# A nanobody against a Nitrososphaerota DUF211 protein

The surface this nanobody covers is made of loops and neighbouring helices on a DUF211 domain-containing protein from Nitrososphaerota. It mixes nonpolar side chains with charged residues and accessible backbone. All structures and binding effects described here are computed, not measured.

Target sequence: MSEDPSSLSRVVLDILKPHIPSLVEFCREISKVKGVKKVNGIVVEVDAETDSIKLTVEGRNIDFDELQSVVKRLGAAIHSVDEVLVEG

Starting nanobody: QVQLQESGGGLVQAGGSLRLSCAASGTIDSIGGAGWYRQAPGKEREFVATITEGGSTNYADSVKGRFTISRDNAKNTVYLQMNSLKPEDTAVYYCAVIDKYYNNVTYWGQGTQVTVSS

In silico complex, binder last:
């Protein structure tokens, strides 16, 4: 069970999100990504064009490629990957 | 209390054009950000275009150059001009808006069907 040799268990992203969809709906969609168990979104900055979001995604064997595609599908962009946790 | 009424969908041949409209009514004070999303059968709803209160636009790569989003703030209405339509554009199109002052809630329309035949 928890004996997988390595697992992507947390990633922190700096997201540039358009004002739509709302943060709640954005995080709900992220939570559907394979391996995700928790999503925390914090608005860091709001300007006329975008919301800057600190997005923390936690789980087990998180599918990072799917995570990237969902972010893009929702109209947002990953500005940077700020933290990665891989567990053995 | 907030209602979004989409119109302008329908059946069109490939290469054709449609113009979608989305009128907001009810207790919304003003439209902040707005956009269009679409959902093809068996797929998740995907971003098509957004427009800010100030008029800045953003488009999905698959529609860039063919679709134009615009807004008329006096009428609380958002538009999507769709040109050079392809069968791949077939989907239910949903209008989405955020109230200028209550930005933690997205209002969604009920959707309008766009069908592009080859």
């Amino acid at each position: 069970m928890s004996e997988d040799p390595s697992s992507l268990s947390r990633v922190v992203l700096d997201i540039l999100k358009p004002h739509i969809p709302s943060l709640v709906e954005f995080c709900r969609e992220i939570s559907k990504v394979k391996g995700v168990k928790k999503v925390n979104g914090i608005v860091v900055e709001v300007d006329a064009e975008t919301d800057s979001i600190k997005l923390t995604v936690e789980g087990r064997n998180i599918d990072f490629d799917e995570l990237q595609s969902v972010v893009k599908r929702l109209g947002a962009a990953i500005h940077s990957v700020d933290e990665v946790l891989v567990e053995g | 209390q907030v209602q979004l009424q989409e119109s302008g969908g329908g059946l069109v041949q490939a290469g054709g054009s449609l113009r979608l409209s989305c009128a907001a009514s009810g207790t919304i004070d003003s439209i902040g950000g707005a956009g269009w999303y679409r959902q093809a059968p068996g797929k998740e709803r995907e971003f098509v275009a957004t427009i800010t209160e100030g008029g800045s636009t953003n488009y999905a790569d698959s529609v860039k150059g063919r679709f134009t989003i615009s807004r008329d703030n006096a009428k609380n209405t958002v538009y999507l001009q769709m040109n050079s339509l392809k069968p791949e554009d077939t989907a239910v199109y949903y209008c989405a808006v955020i109230d200028k002052y209550y930005n933690n809630v997205t209002y969604w329309g009920q959707g309008t069907q766009v069908t592009v035949s080859s």

Numbering runs sequentially along each chain and follows no antibody scheme. At the start, binder Y37, A96 and I98 lie against target I20, and binder T106 and W108 hydrogen-bond to target S22 and E25. Binder residues 44 to 47 run alongside target R73, while binder T52 and S56 meet target E49.

Each design is made from the best design so far, called the template, and compared with it. Mutations always refer to the binder.

## 1. N104L and T106K

With N104L and T106K, the binder is predicted to be looser than the template. In the template's CDR3, N104 only grazes target S22, and T106 hydrogen-bonds to that residue's backbone. The mutant has no reliable pose, so its new contacts are unknown and neither mutation can be singled out. The starting sequence remains the template.

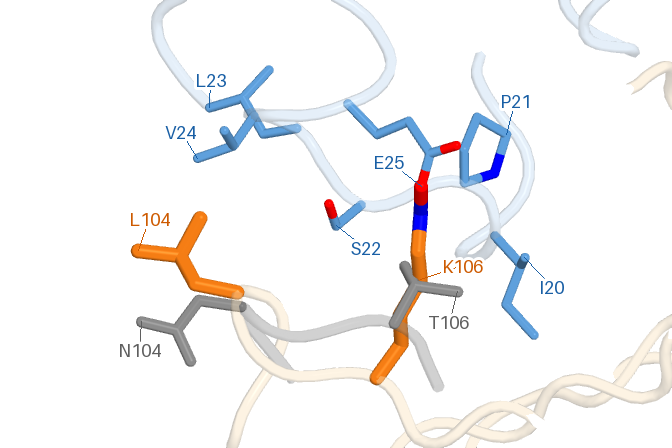
T106K and N104L near target residues I20 to E25, with old side chains in gray, new ones in orange and the target in blue. These views use one predicted model apiece and draw its polar contacts as dashes; the text counts only contacts that most of the models share.

## 2. T106F

The T106F design underperforms the template in the prediction. Phenylalanine replaces the small threonine with an aromatic ring that has no hydroxyl to offer the backbone of target S22. The complex cannot be modelled with confidence, so where the ring would sit is unclear. The template is unchanged.

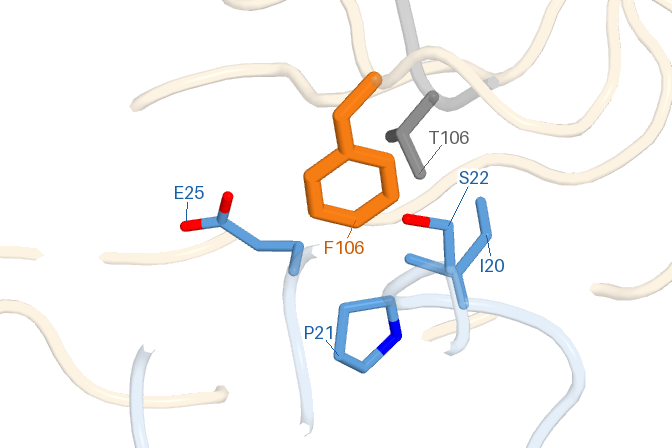
T106F beside target I20, P21, S22 and E25.

## 3. T106L

With T106L in place, the binder is expected to bind the target less well. Leucine also lacks the hydroxyl that reaches the backbone of target S22, and again no dependable pose emerges. In this template, a larger nonpolar side chain apparently does not make up for losing threonine, and T106 stays.

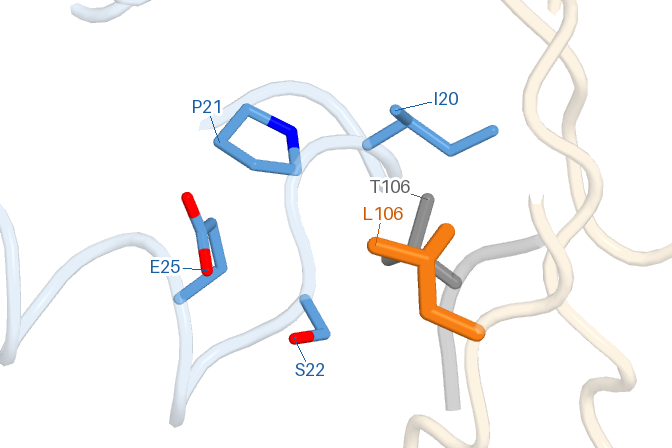
T106L with target I20, P21, S22 and E25.

## 4. G35A

G35A is predicted to improve binding. In CDR1, G35 hardly reaches target I20, whereas the methyl group of alanine rests against it, probably filling a small gap beside this hydrophobic residue. Nearby contacts shift as well: binder T106 now touches I20, while Y37 loses its side-chain packing there and I98 loses its contact with target S22. This design becomes the template.

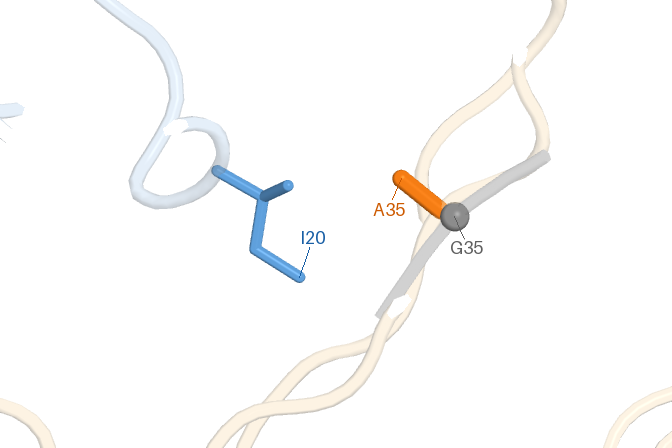
G35A next to target I20.

## 5. S56N

With S56N, predicted binding suffers. In CDR2, S56 both touches target E49 and hydrogen-bonds to it. Asparagine keeps the contact without the bond, and binder A96 and T106 lose their contacts with target I20. Either change could contribute, so this design does not establish how much the hydrogen bond is worth. The template keeps S56.

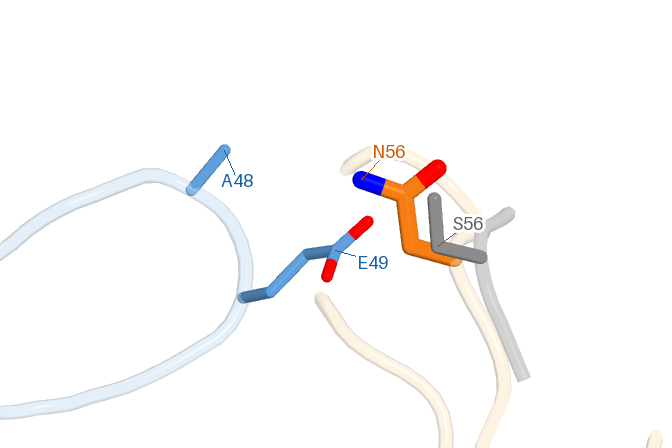
S56N near target A48 and E49.

## 6. G33R

Modelling suggests that G33R costs the binder a great deal of affinity. G33, in CDR1, makes only a glancing contact with target I20, and the arginine mutant cannot be placed reliably. A long, charged side chain may be hard to accommodate so close to that hydrophobic residue. The mutation is dropped.

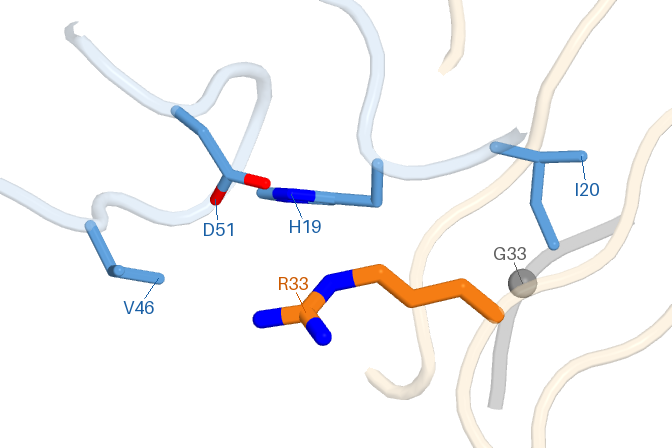
G33R among target H19, I20, V46 and D51.

## 7. T106K

With T106K alone, the binder is expected to be far looser than the template. Here T106 lies against target I20 and hydrogen-bonds to the backbone of target S22. The lysine mutant has no trustworthy pose, and its charge may be a poor match for the nonpolar I20 side chain. Lysine thus does harm without N104L, although the template differs from that of design 1. T106 is retained.

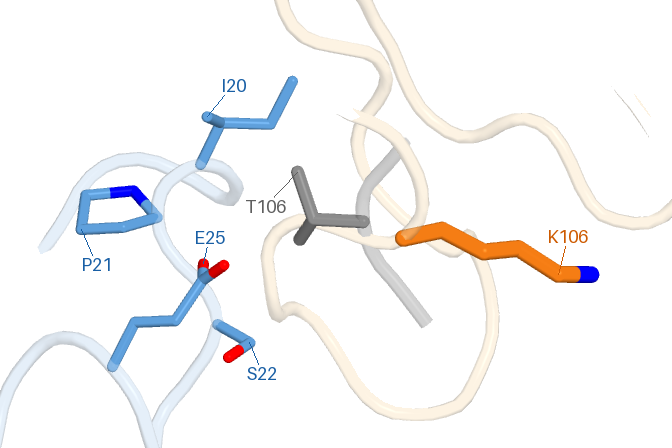
T106K laid onto the earlier design's pose, with target I20, P21, S22 and E25.

## 8. S56I and I98L

The design carrying S56I and I98L falls short of the template in the prediction. Isoleucine at 56 still touches target E49 but cannot hydrogen-bond to it. In CDR3, leucine at 98 keeps the contact with target I20 and adds one with target H19. That extra contact does not rescue the pair, and the loss cannot be assigned to either mutation. Neither is kept.

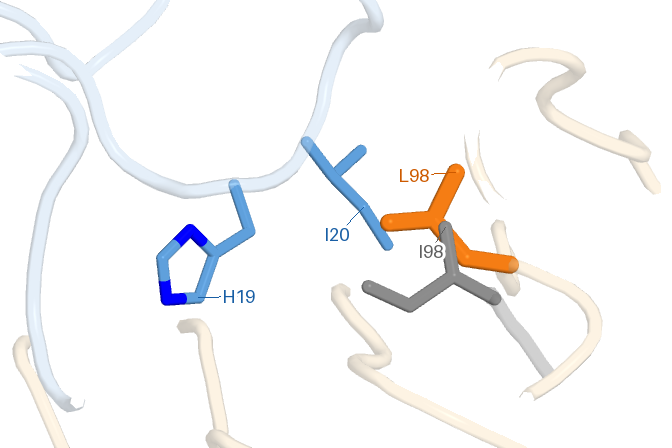
I98L beside target H19 and I20.

## 9. T52Y and S56H

With T52Y and S56H in place, the binder is predicted to bind much more weakly. In the template, T52 only brushes target A48 and E49, and S56 hydrogen-bonds to E49. No reliable pose is found for the mutant. Two rings might crowd this part of CDR2, but their separate effects are unknown. The template stands.

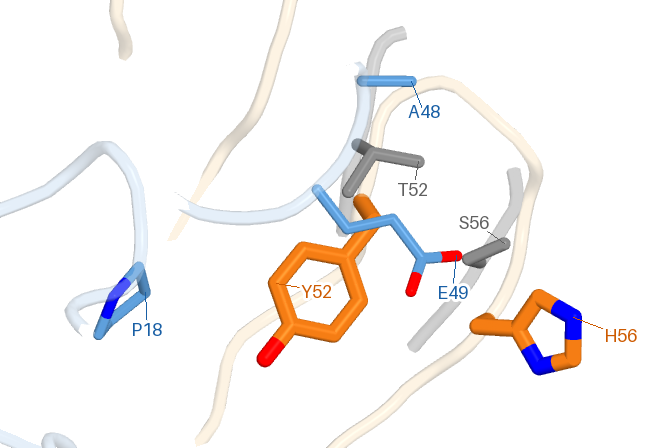
T52Y and S56H near target P18, A48 and E49.

## 10. G33S

G33S is expected to improve binding greatly. Where glycine only skims target I20, serine lies against target H19 and hydrogen-bonds to it. A short hydroxyl side chain suits the histidine ring, which can donate or accept a hydrogen bond. Together with G33R, this suggests that position 33 has room for a small polar partner but not a long, charged one. The template now carries G35A and G33S.

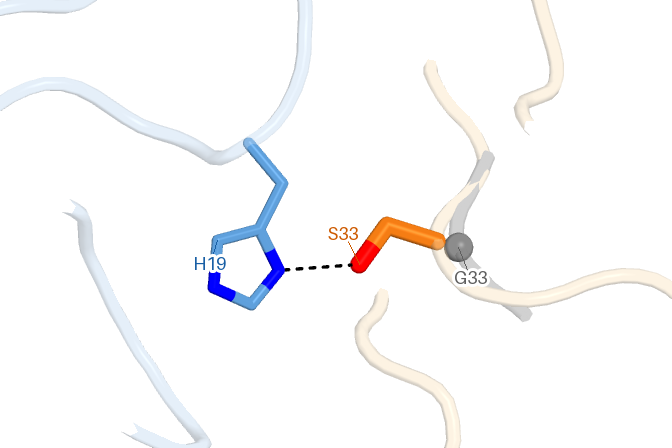
G33S next to target H19.

## 11. V105T and T106F

With V105T and T106F, predicted binding improves. Position 105 makes no persistent target contact as either valine or threonine. In this template T106 hydrogen-bonds to target E25, and phenylalanine trades that bond for packing against target I20 and S22. Binder I98 also gains a contact with target H19.

Covering I20 with a ring is a plausible source of the gain, yet T106F alone fares worse in design 2. The two CDR1 mutations or V105T may be what allows it to fit, so the credit belongs to the pair in this background. Both join the template.

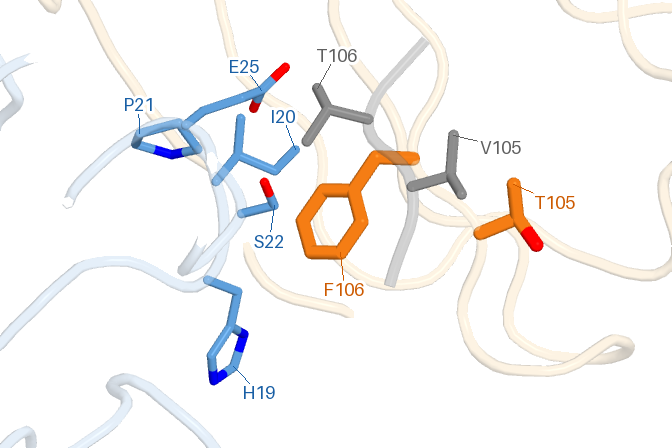
T106F and V105T with target H19, I20, P21, S22 and E25.

## 12. S56D

Modelling suggests that the binder loses affinity with S56D. Aspartate still touches target E49, but the serine hydrogen bond gives way to a close approach between two negative charges. Repulsion is the likely explanation, and S56 stays.

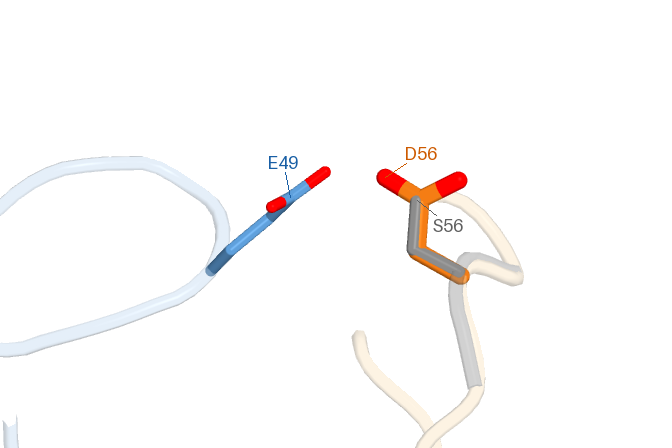
S56D beside target E49.

## 13. S56W

With S56W, the binder is predicted to be on par with the template. Tryptophan rests against target E49 without the hydrogen bond that serine makes. Position 56 appears to have room for a large side chain, though the added bulk brings no net benefit. The template is unchanged.

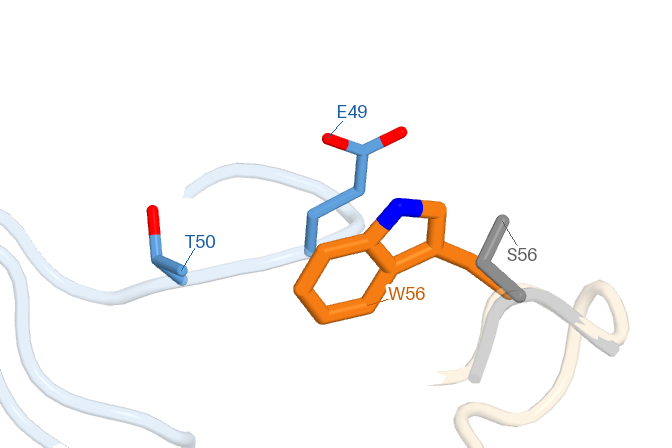
S56W near target E49 and T50.

## 14. A35V and T52E

The design with A35V and T52E falls far below the template in the prediction. Beforehand, A35 sits against target I20, and T52 lightly touches target A48 and E49. The mutant has no dependable pose. Valine may overfill the space that alanine occupies, and glutamate may be repelled by E49, but either or both could be responsible. Both are discarded.

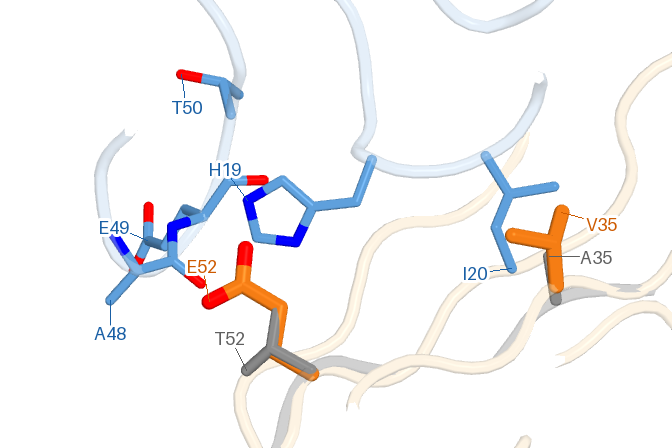
T52E and A35V laid onto the earlier design's pose, with target H19, I20, A48, E49 and T50.

## 15. S33G and F106T

With S33G and F106T in place, the binder is expected to bind far less well. Both mutations restore starting residues. Glycine gives up the hydrogen bond and contact with target H19, leaving a faint touch on target I20. Threonine hydrogen-bonds to target E25 and the S22 backbone but loses the ring's packing against I20 and S22. Binder A96 and W108 also lose contact with I20, and I98 with H19.

The regained hydrogen bonds do not appear to compensate for these losses. The result agrees with designs 10 and 11, though it does not separate the two reversions. S33 and F106 remain.

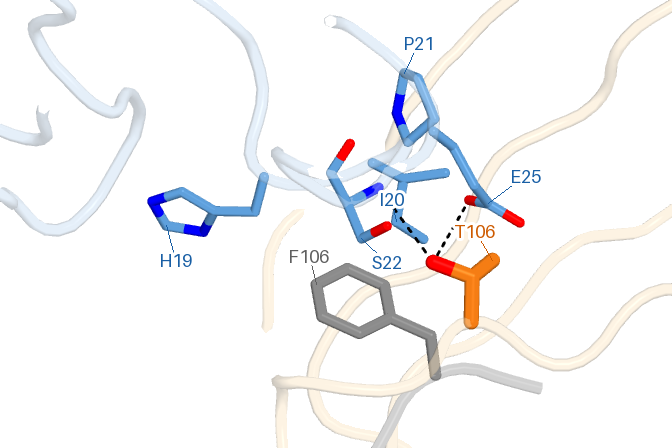
F106T with target H19, I20, P21, S22 and E25.

## 16. A34R

A34R is predicted to impair binding severely. A34 lies between S33 and A35 in CDR1 and has only marginal contact with target I20. The arginine mutant cannot be positioned with confidence. Its bulk and charge may disturb the neighbours that meet target H19 and I20, although there are no modelled contacts to confirm this. A34 stays.

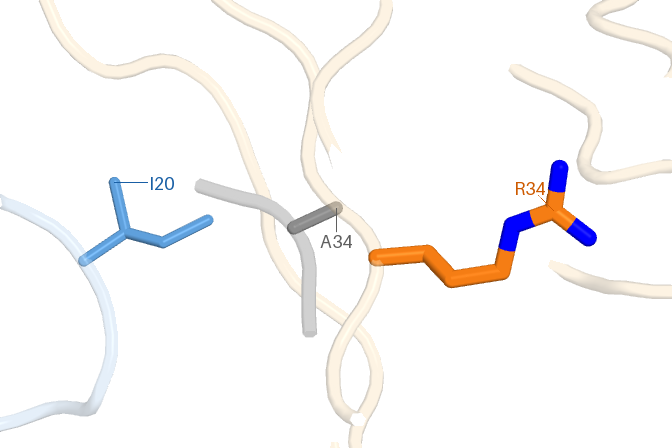
A34R near target I20.

## 17. S56T

With S56T, predicted binding is essentially unaffected. Threonine keeps a hydroxyl and stays against target E49, but it does not reproduce the serine hydrogen bond. As with tryptophan, losing that bond has no clear cost. The template is unchanged.

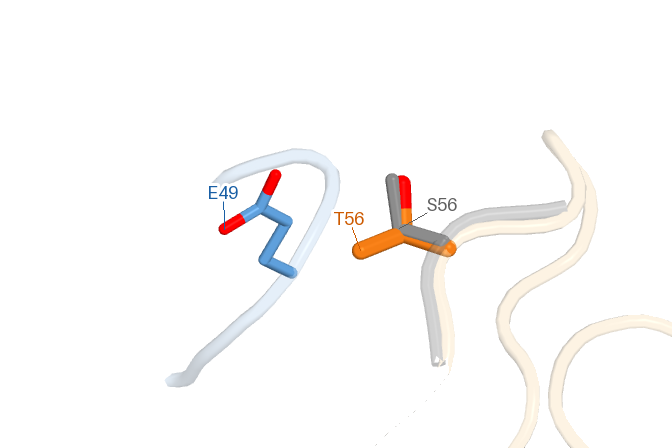
S56T beside target E49.

## 18. S56A

Modelling suggests that the binder retains its affinity with S56A. Alanine touches target E49 without a hydrogen bond, and binder T52 now lies against E49 too. Since alanine, threonine and tryptophan all match serine, the bond seems dispensable in this template. Its loss alone is therefore a weak explanation for design 5, which uses an earlier template and also loses contacts with target I20. S56 is kept.

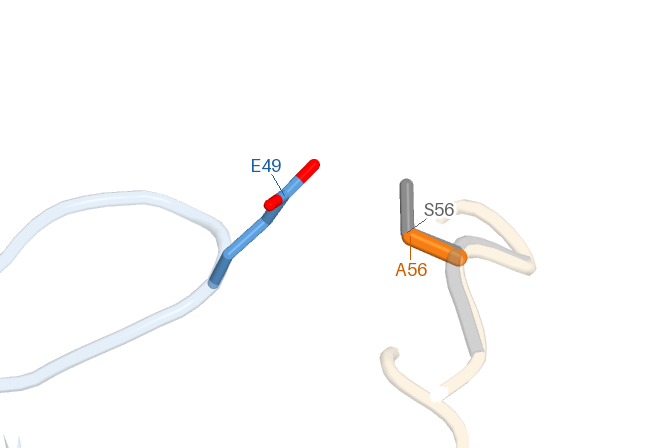
S56A next to target E49.

## The best design

Design 11 is the best overall, carrying G33S, G35A, V105T and T106F. It is predicted to bind far better than the starting nanobody, and its interface is modelled with confidence.

Final sequence: QVQLQESGGGLVQAGGSLRLSCAASGTIDSIGSAAWYRQAPGKEREFVATITEGGSTNYADSVKGRFTISRDNAKNTVYLQMNSLKPEDTAVYYCAVIDKYYNNTFYWGQGTQVTVSS

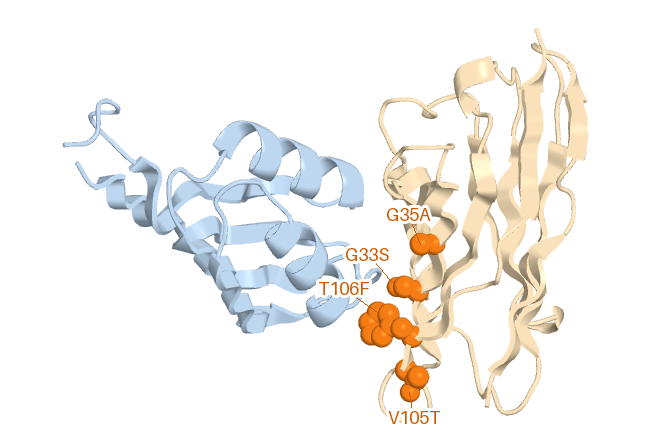
The whole final complex, with the target in pale blue, the binder in pale orange and the side chains that differ from the start as orange spheres.

## What this target wants from a binder

The predictions favor close, mostly nonpolar packing around target I20, with a hydrogen bond to the adjacent H19. Binder A35, Y37, A96, I98, F106 and W108 surround I20. Small additions in CDR1 give the clearest gains: alanine at 35 for I20 and serine at 33 for H19. Phenylalanine at 106 is favored only in the design that also has those two residues and T105.

The binder's framework supplies much of the remaining interface. Y37 hydrogen-bonds to the backbone of target I20 and L74, R45 and F47 use their backbones to bond with target R73, and W108 bonds to target E25. Binder D61 forms a salt bridge with target K72, while binder E44 sits near the like-charged target E29. None of these positions is mutated here, so their individual contributions are untested.

Position 56, facing target E49, accepts serine, alanine, threonine or tryptophan about equally in the predictions, which disfavor aspartate and, in an earlier template, asparagine. They also argue against long, positively charged side chains near target I20: arginine at 33 or 34 and lysine at 106. Valine at 35 and tyrosine or glutamate at 52 warrant caution, though each fares badly only as part of a pair and is never tested alone.